The target is the acyl carrier protein from Actinomycetes.

Target sequence: MSDDVKSEVVRMLIDVVGEDFLLDVEIGPGTTFGDDLGLESIEFVALVDRLRARYGDRVDFPAFIAGLDLDQLMNLTVGDVVDHIAAQEQAHA

Starting minibinder: RRPRKELRRERREARGITLEDKIELVRRELSHSPRGRRLYRQVRRLSEEDFEDLADQIIELVDAGASNESIELLALIFYRRVRRRQ

Folding the sequences together gives this model.
């Protein structure tokens, strides 16, 4: 998992939910957005919008999310997102 | 920070937004693509409480100037999350 990408994703999470929300949460590659972070649907969309703004057209996050089945969406982790970004950036490097 | 759902509901009640207003708004916002129209039919089958929660979140995105794509994604994610619990 890319530490630079993880750091930016964590910063985007802070922007979306606020620092107080994350004070007692450790974020690792297995941390789920749903059960572990408790993101509401609108907060997840706000995160996706920030990811699109930061990583541009290289990563089609709406397509990535829309392609997930129910179990994949409910169990999506910070690591899954970070790894997806890192894989797409390598393809464009 | 946990009562975000209640705060959104209170704000819309103060604005006088009725259920009928929410139904028309959600229909309009999900009318821009075939996928959006399918999503509208799906979310209309949700409970009134769940539908109003979705509508309140869509209103927040609309107020923020969000794209149709973001609004459709919100409806998709919301619907899938509710389906898991039901």
């Amino acid at each position: 998992m890319s530490d630079d990408v993880k750091s930016e994703v964590v910063r985007m999470l802070i922007d979306v939910v606020g620092e107080d929300f994350l004070l007692d949460v450790e974020i690792g590659p297995g941390t789920t957005f749903g059960d572990d972070l408790g993101l509401e649907s609108i907060e997840f969309v706000a995160l996706v919008d920030r990811l699109r703004a930061r990583y541009g057209d290289r990563v089609d996050f709406p397509a990535f999310i829309a392609g997930l089945d129910l179990d994949q969406l409910m169990n999506l982790t910070v690591g899954d997102v970070v790894d997806h970004i890192a894989a797409q950036e390598q393809a464009h490097a | 920070r946990r009562p975000r759902k209640e705060l959104r509901r209170e704000r819309r009640e103060a604005r006088g937004i009725t259920l009928e207003d929410k139904i028309e708004l959600v229909r309009r916002e999900l009318s821009h693509s075939p996928r959006g129209r399918r999503l509208y039919r799906q979310v209309r089958r949700l409970s009134e409480e769940d539908f109003e929660d979705l509508a309140d979140q869509i209103i927040e995105l609309v107020d923020a100037g969000a794209s149709n794509e973001s609004i459709e994604l919100l409806a998709l994610i919301f619907y899938r999350r509710v389906r898991r619990r039901q």

Structures and outcomes alike are computed here, so each verdict comes from a prediction rather than an assay.

The first step is R2→L, in the binder's N-terminal loop, where the arginine lies against target F21. Compared with the starting design, the variant is predicted to bind better. L2 now rests on target I42, while binder R4 takes over F21 and binder R1 reaches target V17. Leucine probably suits the nonpolar I42 and lets the loop settle differently. This becomes the parent sequence, the best design so far and the basis for further replacements.

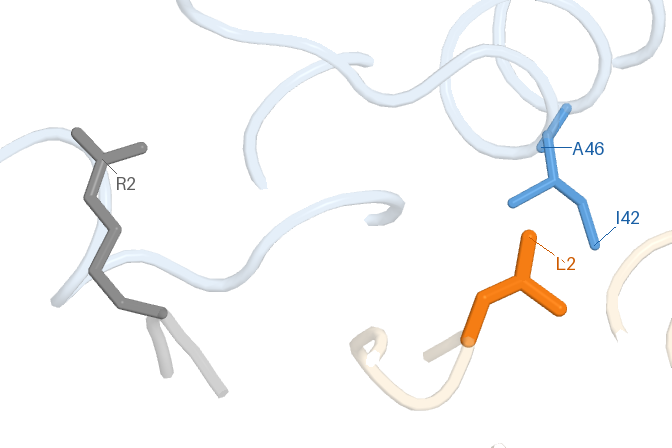
R2→L near target I42 and A46, with the old binder laid onto the new pose, the old side chain gray, the new one orange and target residues blue. Dashes in these pictures mark polar contacts in a single prediction; the description keeps to bonds found in a majority of the models.

Next come R1→I, Q57→V and L61→M. Binder R1 touches target V17 and G18, while binder Q57 and L61 both meet target I42, the glutamine also hydrogen-bonding to its backbone. The prediction places this variant far below the parent sequence. No reliable pose emerges, so there are no new contacts to read, though a valine side chain cannot make that hydrogen bond.

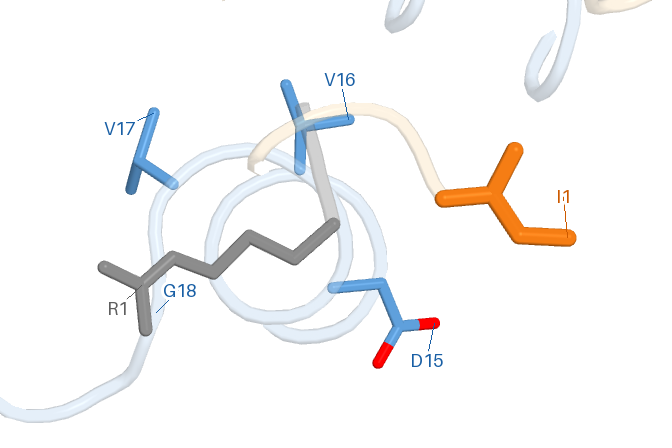
R1→I beside target D15, V16, V17 and G18, with the variant laid onto the earlier pose.

The next step combines R1→M, L61→P and R80→L, where the old residues contact target V17 and G18, I42, and L70, respectively. This binder is expected to be much looser than the parent sequence. Again it cannot be placed with confidence. A proline disrupting helix 4 is a plausible culprit, but it is not tested alone.

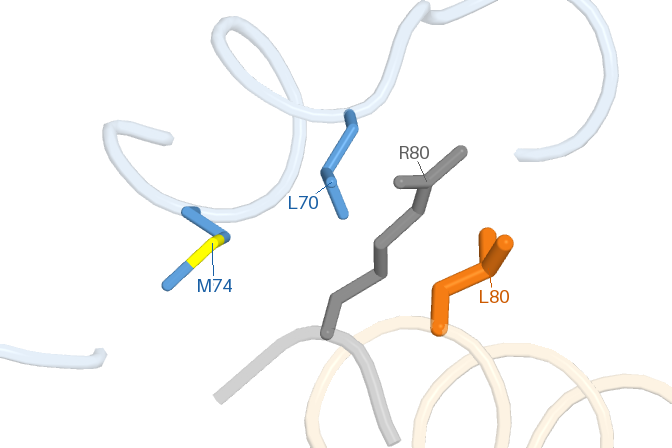
R80→L with target L70 and M74.

R1→P then comes with R38→E and A64→R. Of the three old residues, only R1 keeps steady contact with the target, at V17 and G18. According to the structural model, the set increases binding, and it becomes the parent sequence. P1 keeps both contacts, and binder R4 gains a hydrogen bond to the backbone of target G38. Proline may steady the loop, although the other two replacements could contribute indirectly.

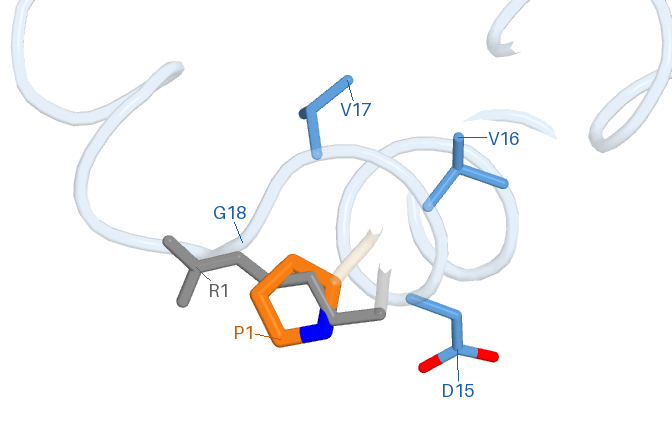
R1→P beside target D15, V16, V17 and G18.

Now take P1→H, R4→K and L73→I. Binder P1 sits on target V17 and G18. Binder R4 touches target F21, bonds to the G38 backbone and forms salt bridges with E40 and E43, while binder L73 nestles among target V45, V48 and I65. In silico, these changes should lower affinity sharply. H1 has no stable partner, K4 keeps only E40 packing and the E43 bridge, and I73 meets target P62 instead. Binder L2 loses its contacts too. Lysine may lack the hydrogen-bonding range of arginine, and β-branched isoleucine may fit the leucine site poorly.

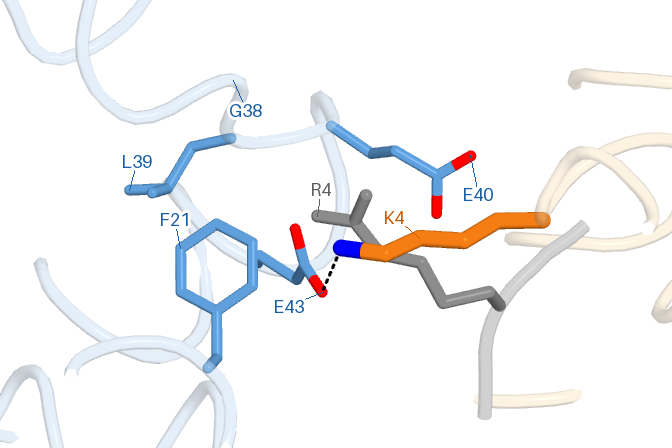
R4→K among target F21, G38, L39, E40 and E43.

The following step makes L54→F, L76→F and R84→Y. Binder L54 has no steady target contact, L76 touches target A66, and R84 pairs with target D71 while leaning on M74. The combination is predicted to enhance affinity, and all three replacements enter the parent sequence. F76 reaches target I65, Y84 covers target L70 and M74, and F54 still has no steady partner. Binder R4 also adds packing against target E43, and the binder K5 backbone bonds to target E40. Aromatic rings on this nonpolar surface may more than repay the lost salt bridge.

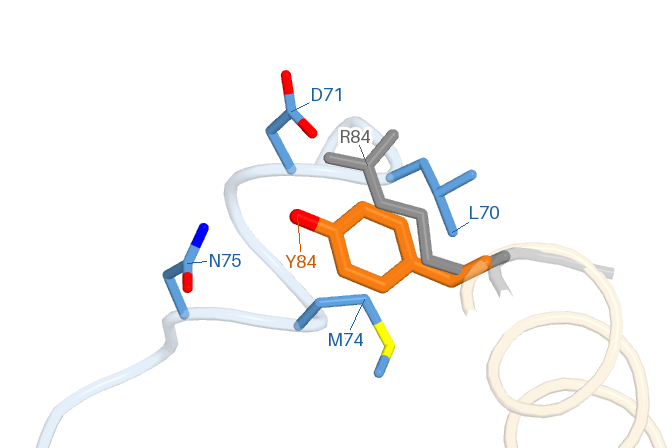
R84→Y with target L70, D71, M74 and N75.

L2→F, S47→E and Y84→R follow. Binder L2 lies against target I42 and E43 and shares a backbone hydrogen bond with V16; binder S47 has no steady partner, and Y84 covers target L70 and M74. Against the parent sequence, predicted binding is worse. F2 keeps V16 and I42 but trades E43 for target A46, E47 remains unengaged, and R84 holds only M74. The binder K5 bond also goes. Reduced coverage of L70 or a bulkier loop residue could explain the loss.

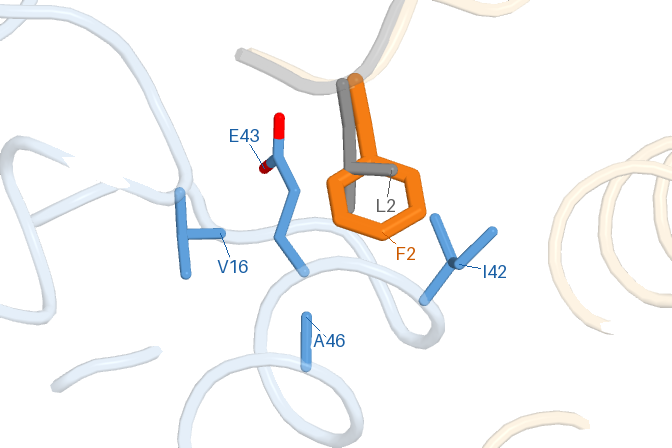
L2→F with target V16, I42, E43 and A46.

In the step with L61→V, E69→Y and R81→K, the leucine starts on target I42, the glutamate pairs with target R52, and the arginine bonds to the target L39 backbone and touches M74. The calculation puts the variant well below the parent sequence. V61 keeps I42, Y69 lies on target V48, R52 and P62 without the salt bridge, and K81 keeps M74 but bonds to target S41. Despite new contacts from binder S67 and S70, the N-terminus releases target V16 to G18. The added contacts apparently do not make up for those lost.

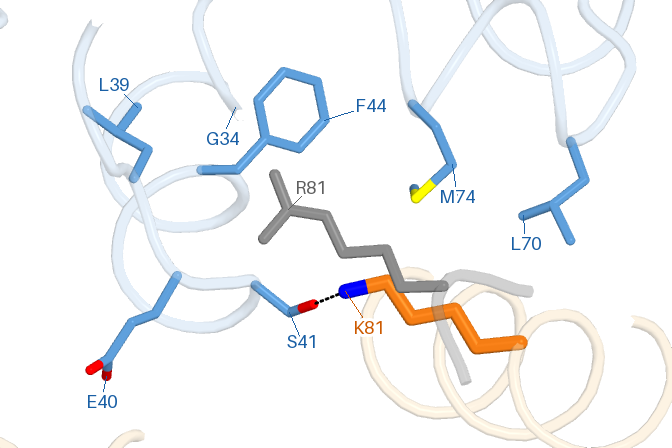
R81→K amid target residues including L39, S41 and M74.

Next are P1→F, R8→K and R81→M. The proline touches target V17 and G18, R8 forms a salt bridge with target E40, and R81 holds target L39 and M74. The modelled binder is likely looser than the parent sequence. F1 moves to target F33, G34, F44 and M74, with backbone bonds to L39 and S41, while binder L2 loses its contacts. K8 only grazes E40, and M81 keeps just M74. The phenylalanine may draw the loop away from a more favorable seat.

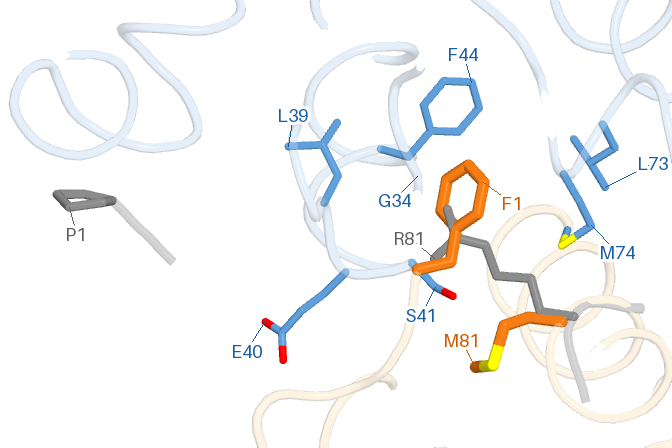
P1→F and R81→M near target G34, L39, S41, F44 and M74, with the old binder laid onto the new pose.

Another step brings L2→P, R11→L and I77→V. Binder L2 engages target V16, I42 and E43, R11 has no steady partner, and I77 touches target F44. In the structural model, binding decreases. Neither P2 nor L11 holds the target, and binder P1 and K5 lose contacts, although V77 keeps F44 and adds target S41. Proline lacks an amide hydrogen and restricts the backbone, which may prevent the pairing with V16.

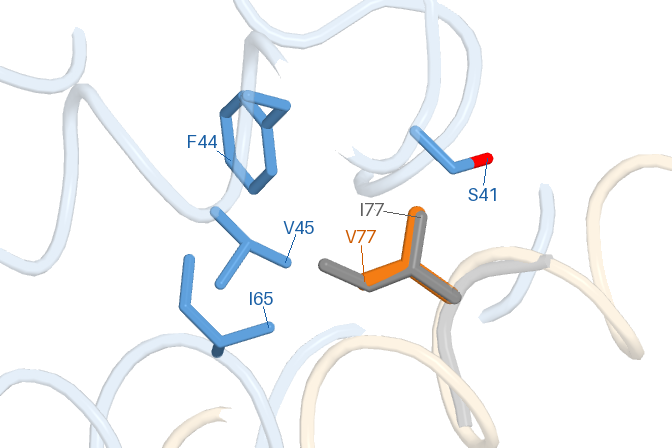
I77→V with target S41, F44, V45 and I65.

Consider P3→H, F78→N and R81→T. Binder P3 merely brushes target E40, F78 rests on target S41, and R81 holds target L39 and M74. Computed affinity falls steeply. H3 finds no stable contact, N78 and T81 scarcely reach the target, and the N-terminus leaves target V16 to G18. The shorter polar side chains probably leave this part of the interface underfilled.

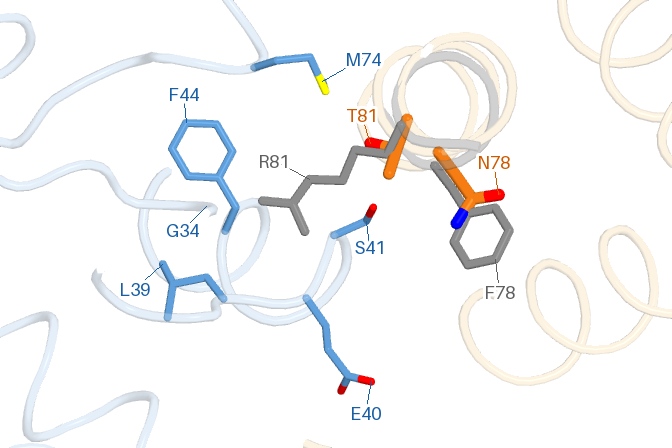
R81→T and F78→N near target L39, S41, F44 and M74.

L61→W comes alone, replacing a leucine that touches target I42. It is predicted to be roughly neutral for affinity, so the parent sequence stands. W61 spreads across target I42, V45, A46 and D49, and the contacts do not explain why the wider footprint brings no gain.

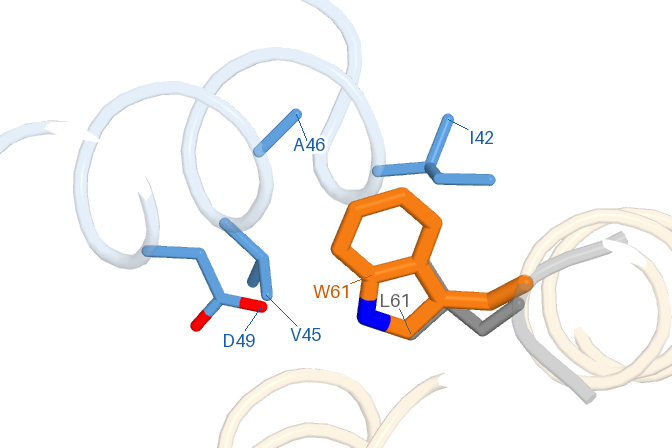
L61→W with target I42, V45, A46 and D49.

L2→R, L61→V and F78→H alter the binder's contact with target V16, I42 and E43, another with I42, and one with S41. Relative to the parent sequence, the prediction is much worse. R2 returns to target F21 and pairs with E43, V61 keeps I42, and H78 adds a hydrogen bond to S41. Binder P1 loses its contacts, and R4 its packing on target E40. The first step suggests that arginine at position 2 bears some of the blame.

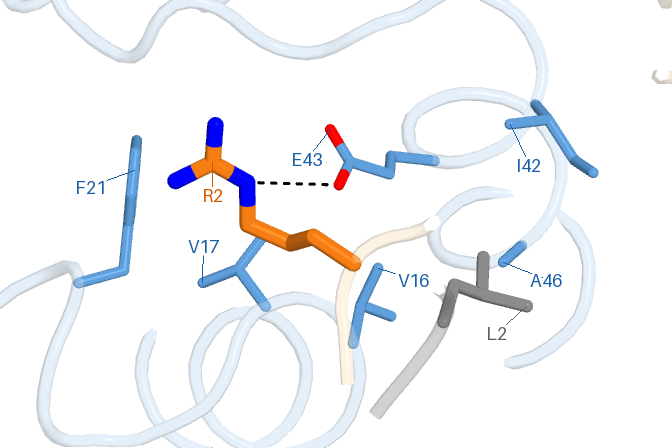
L2→R among target V16, V17, F21, I42, E43 and A46.

L73→F, L74→M and F78→H all lie in helix 5. Binder L73 meets target V45, V48 and I65, L74 meets target S41, I42 and V45, and F78 meets S41. Modelling ranks the variant far beneath the parent sequence. All three keep their partners, H78 again bonds to S41, and new contacts appear elsewhere, yet the N-terminus loses target V16 to G18. The local contacts do not explain the drop; altered side-chain shapes may shift the binder enough to unseat the loop.

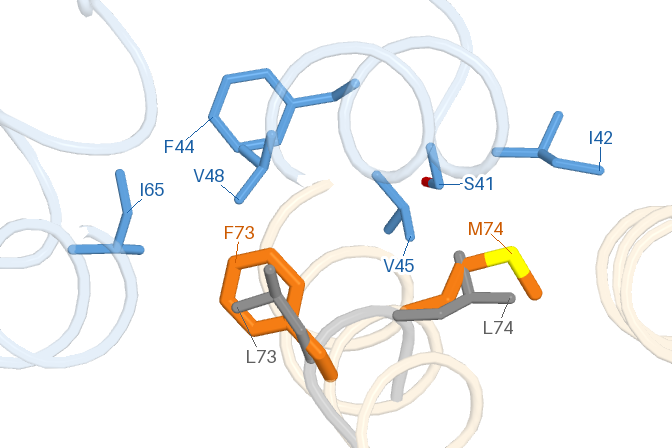
L73→F and L74→M with target S41, I42, F44, V45, V48 and I65.

Then come R4→F, L74→W and Y84→V. The arginine ties together target F21, G38, E40 and E43, the leucine sits on target S41, I42 and V45, and the tyrosine covers target L70 and M74. Binding is expected to be far looser than for the parent sequence. No dependable pose results. Phenylalanine cannot form the salt bridges, and tryptophan may be too large for the leucine's site.

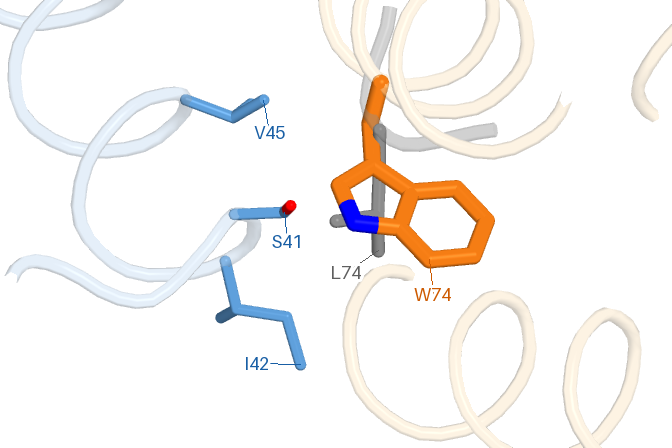
L74→W with target S41, I42 and V45.

P1→Y, R4→N and Y84→N change the same arginine and tyrosine, along with the proline on target V17 and G18. According to the model, they decrease binding greatly. Y1 touches target V16 to G18, but N4 hardly reaches E40 and N84 retains only M74. Binder K5 and F76 lose contacts, and binder D53 approaches the like-charged target E40. Removing a positive charge from this acidic patch probably contributes.

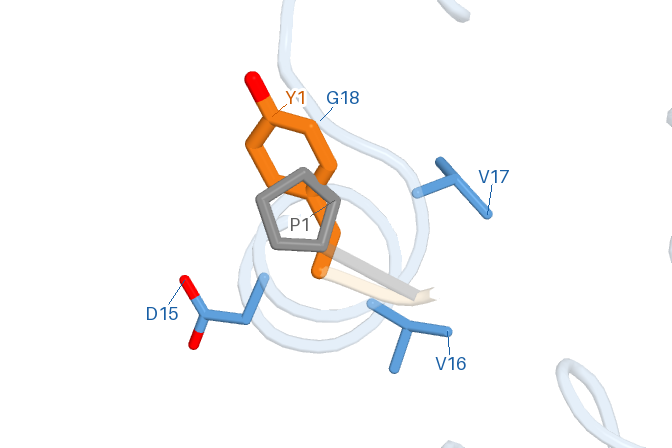
P1→Y beside target D15, V16, V17 and G18.

The best design overall carries R1→P, R2→L, R38→E, L54→F, A64→R, L76→F and R84→Y. Its interface is confidently modelled, and it is predicted to bind far better than the start.

Final sequence: PLPRKELRRERREARGITLEDKIELVRRELSHSPRGRELYRQVRRLSEEDFEDFADQIIELVDRGASNESIELLAFIFYRRVRYRQ

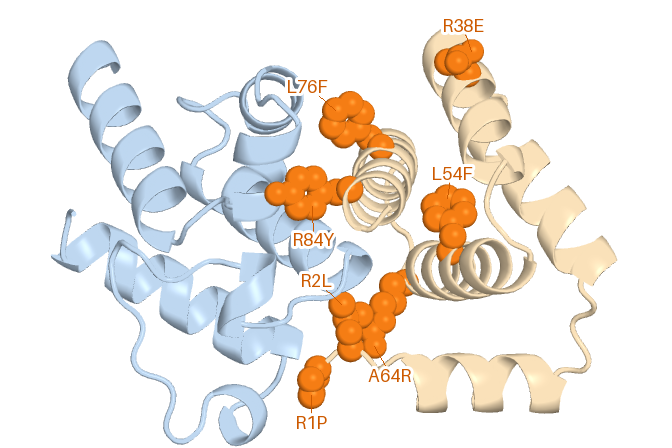
The final complex, with the target pale blue, the binder pale orange and side chains that differ from the start as orange spheres.

The predictions favor a binder that holds this target with both its N-terminal loop and helix 5. In the loop, they favor leucine at position 2 against target I42, the only gain isolated by a single replacement, along with proline at 1 and arginines at 4 and 8 facing the acidic patch around target E40. Binder Q57 and L61 also cover I42, and tryptophan at 61 adds no clear benefit.

On helix 5, the favored face has binder L73, L74, I77 and F78 against the target helix from S41 to V48, with aromatics at 76 and 84 for target I65, L70 and M74. Binder E69, S70 and R81 supply polar links to target R52, D49 and the L39 backbone, respectively. The predictions disfavor shortening or neutralizing binder R4 and R81, reshaping L73 and L74, putting polar residues at 78, or placing proline at 2 or 61, though these warnings all come from combined replacements. Extra contacts elsewhere repeatedly fail to help when the loop loses its hold on target V16 to G18.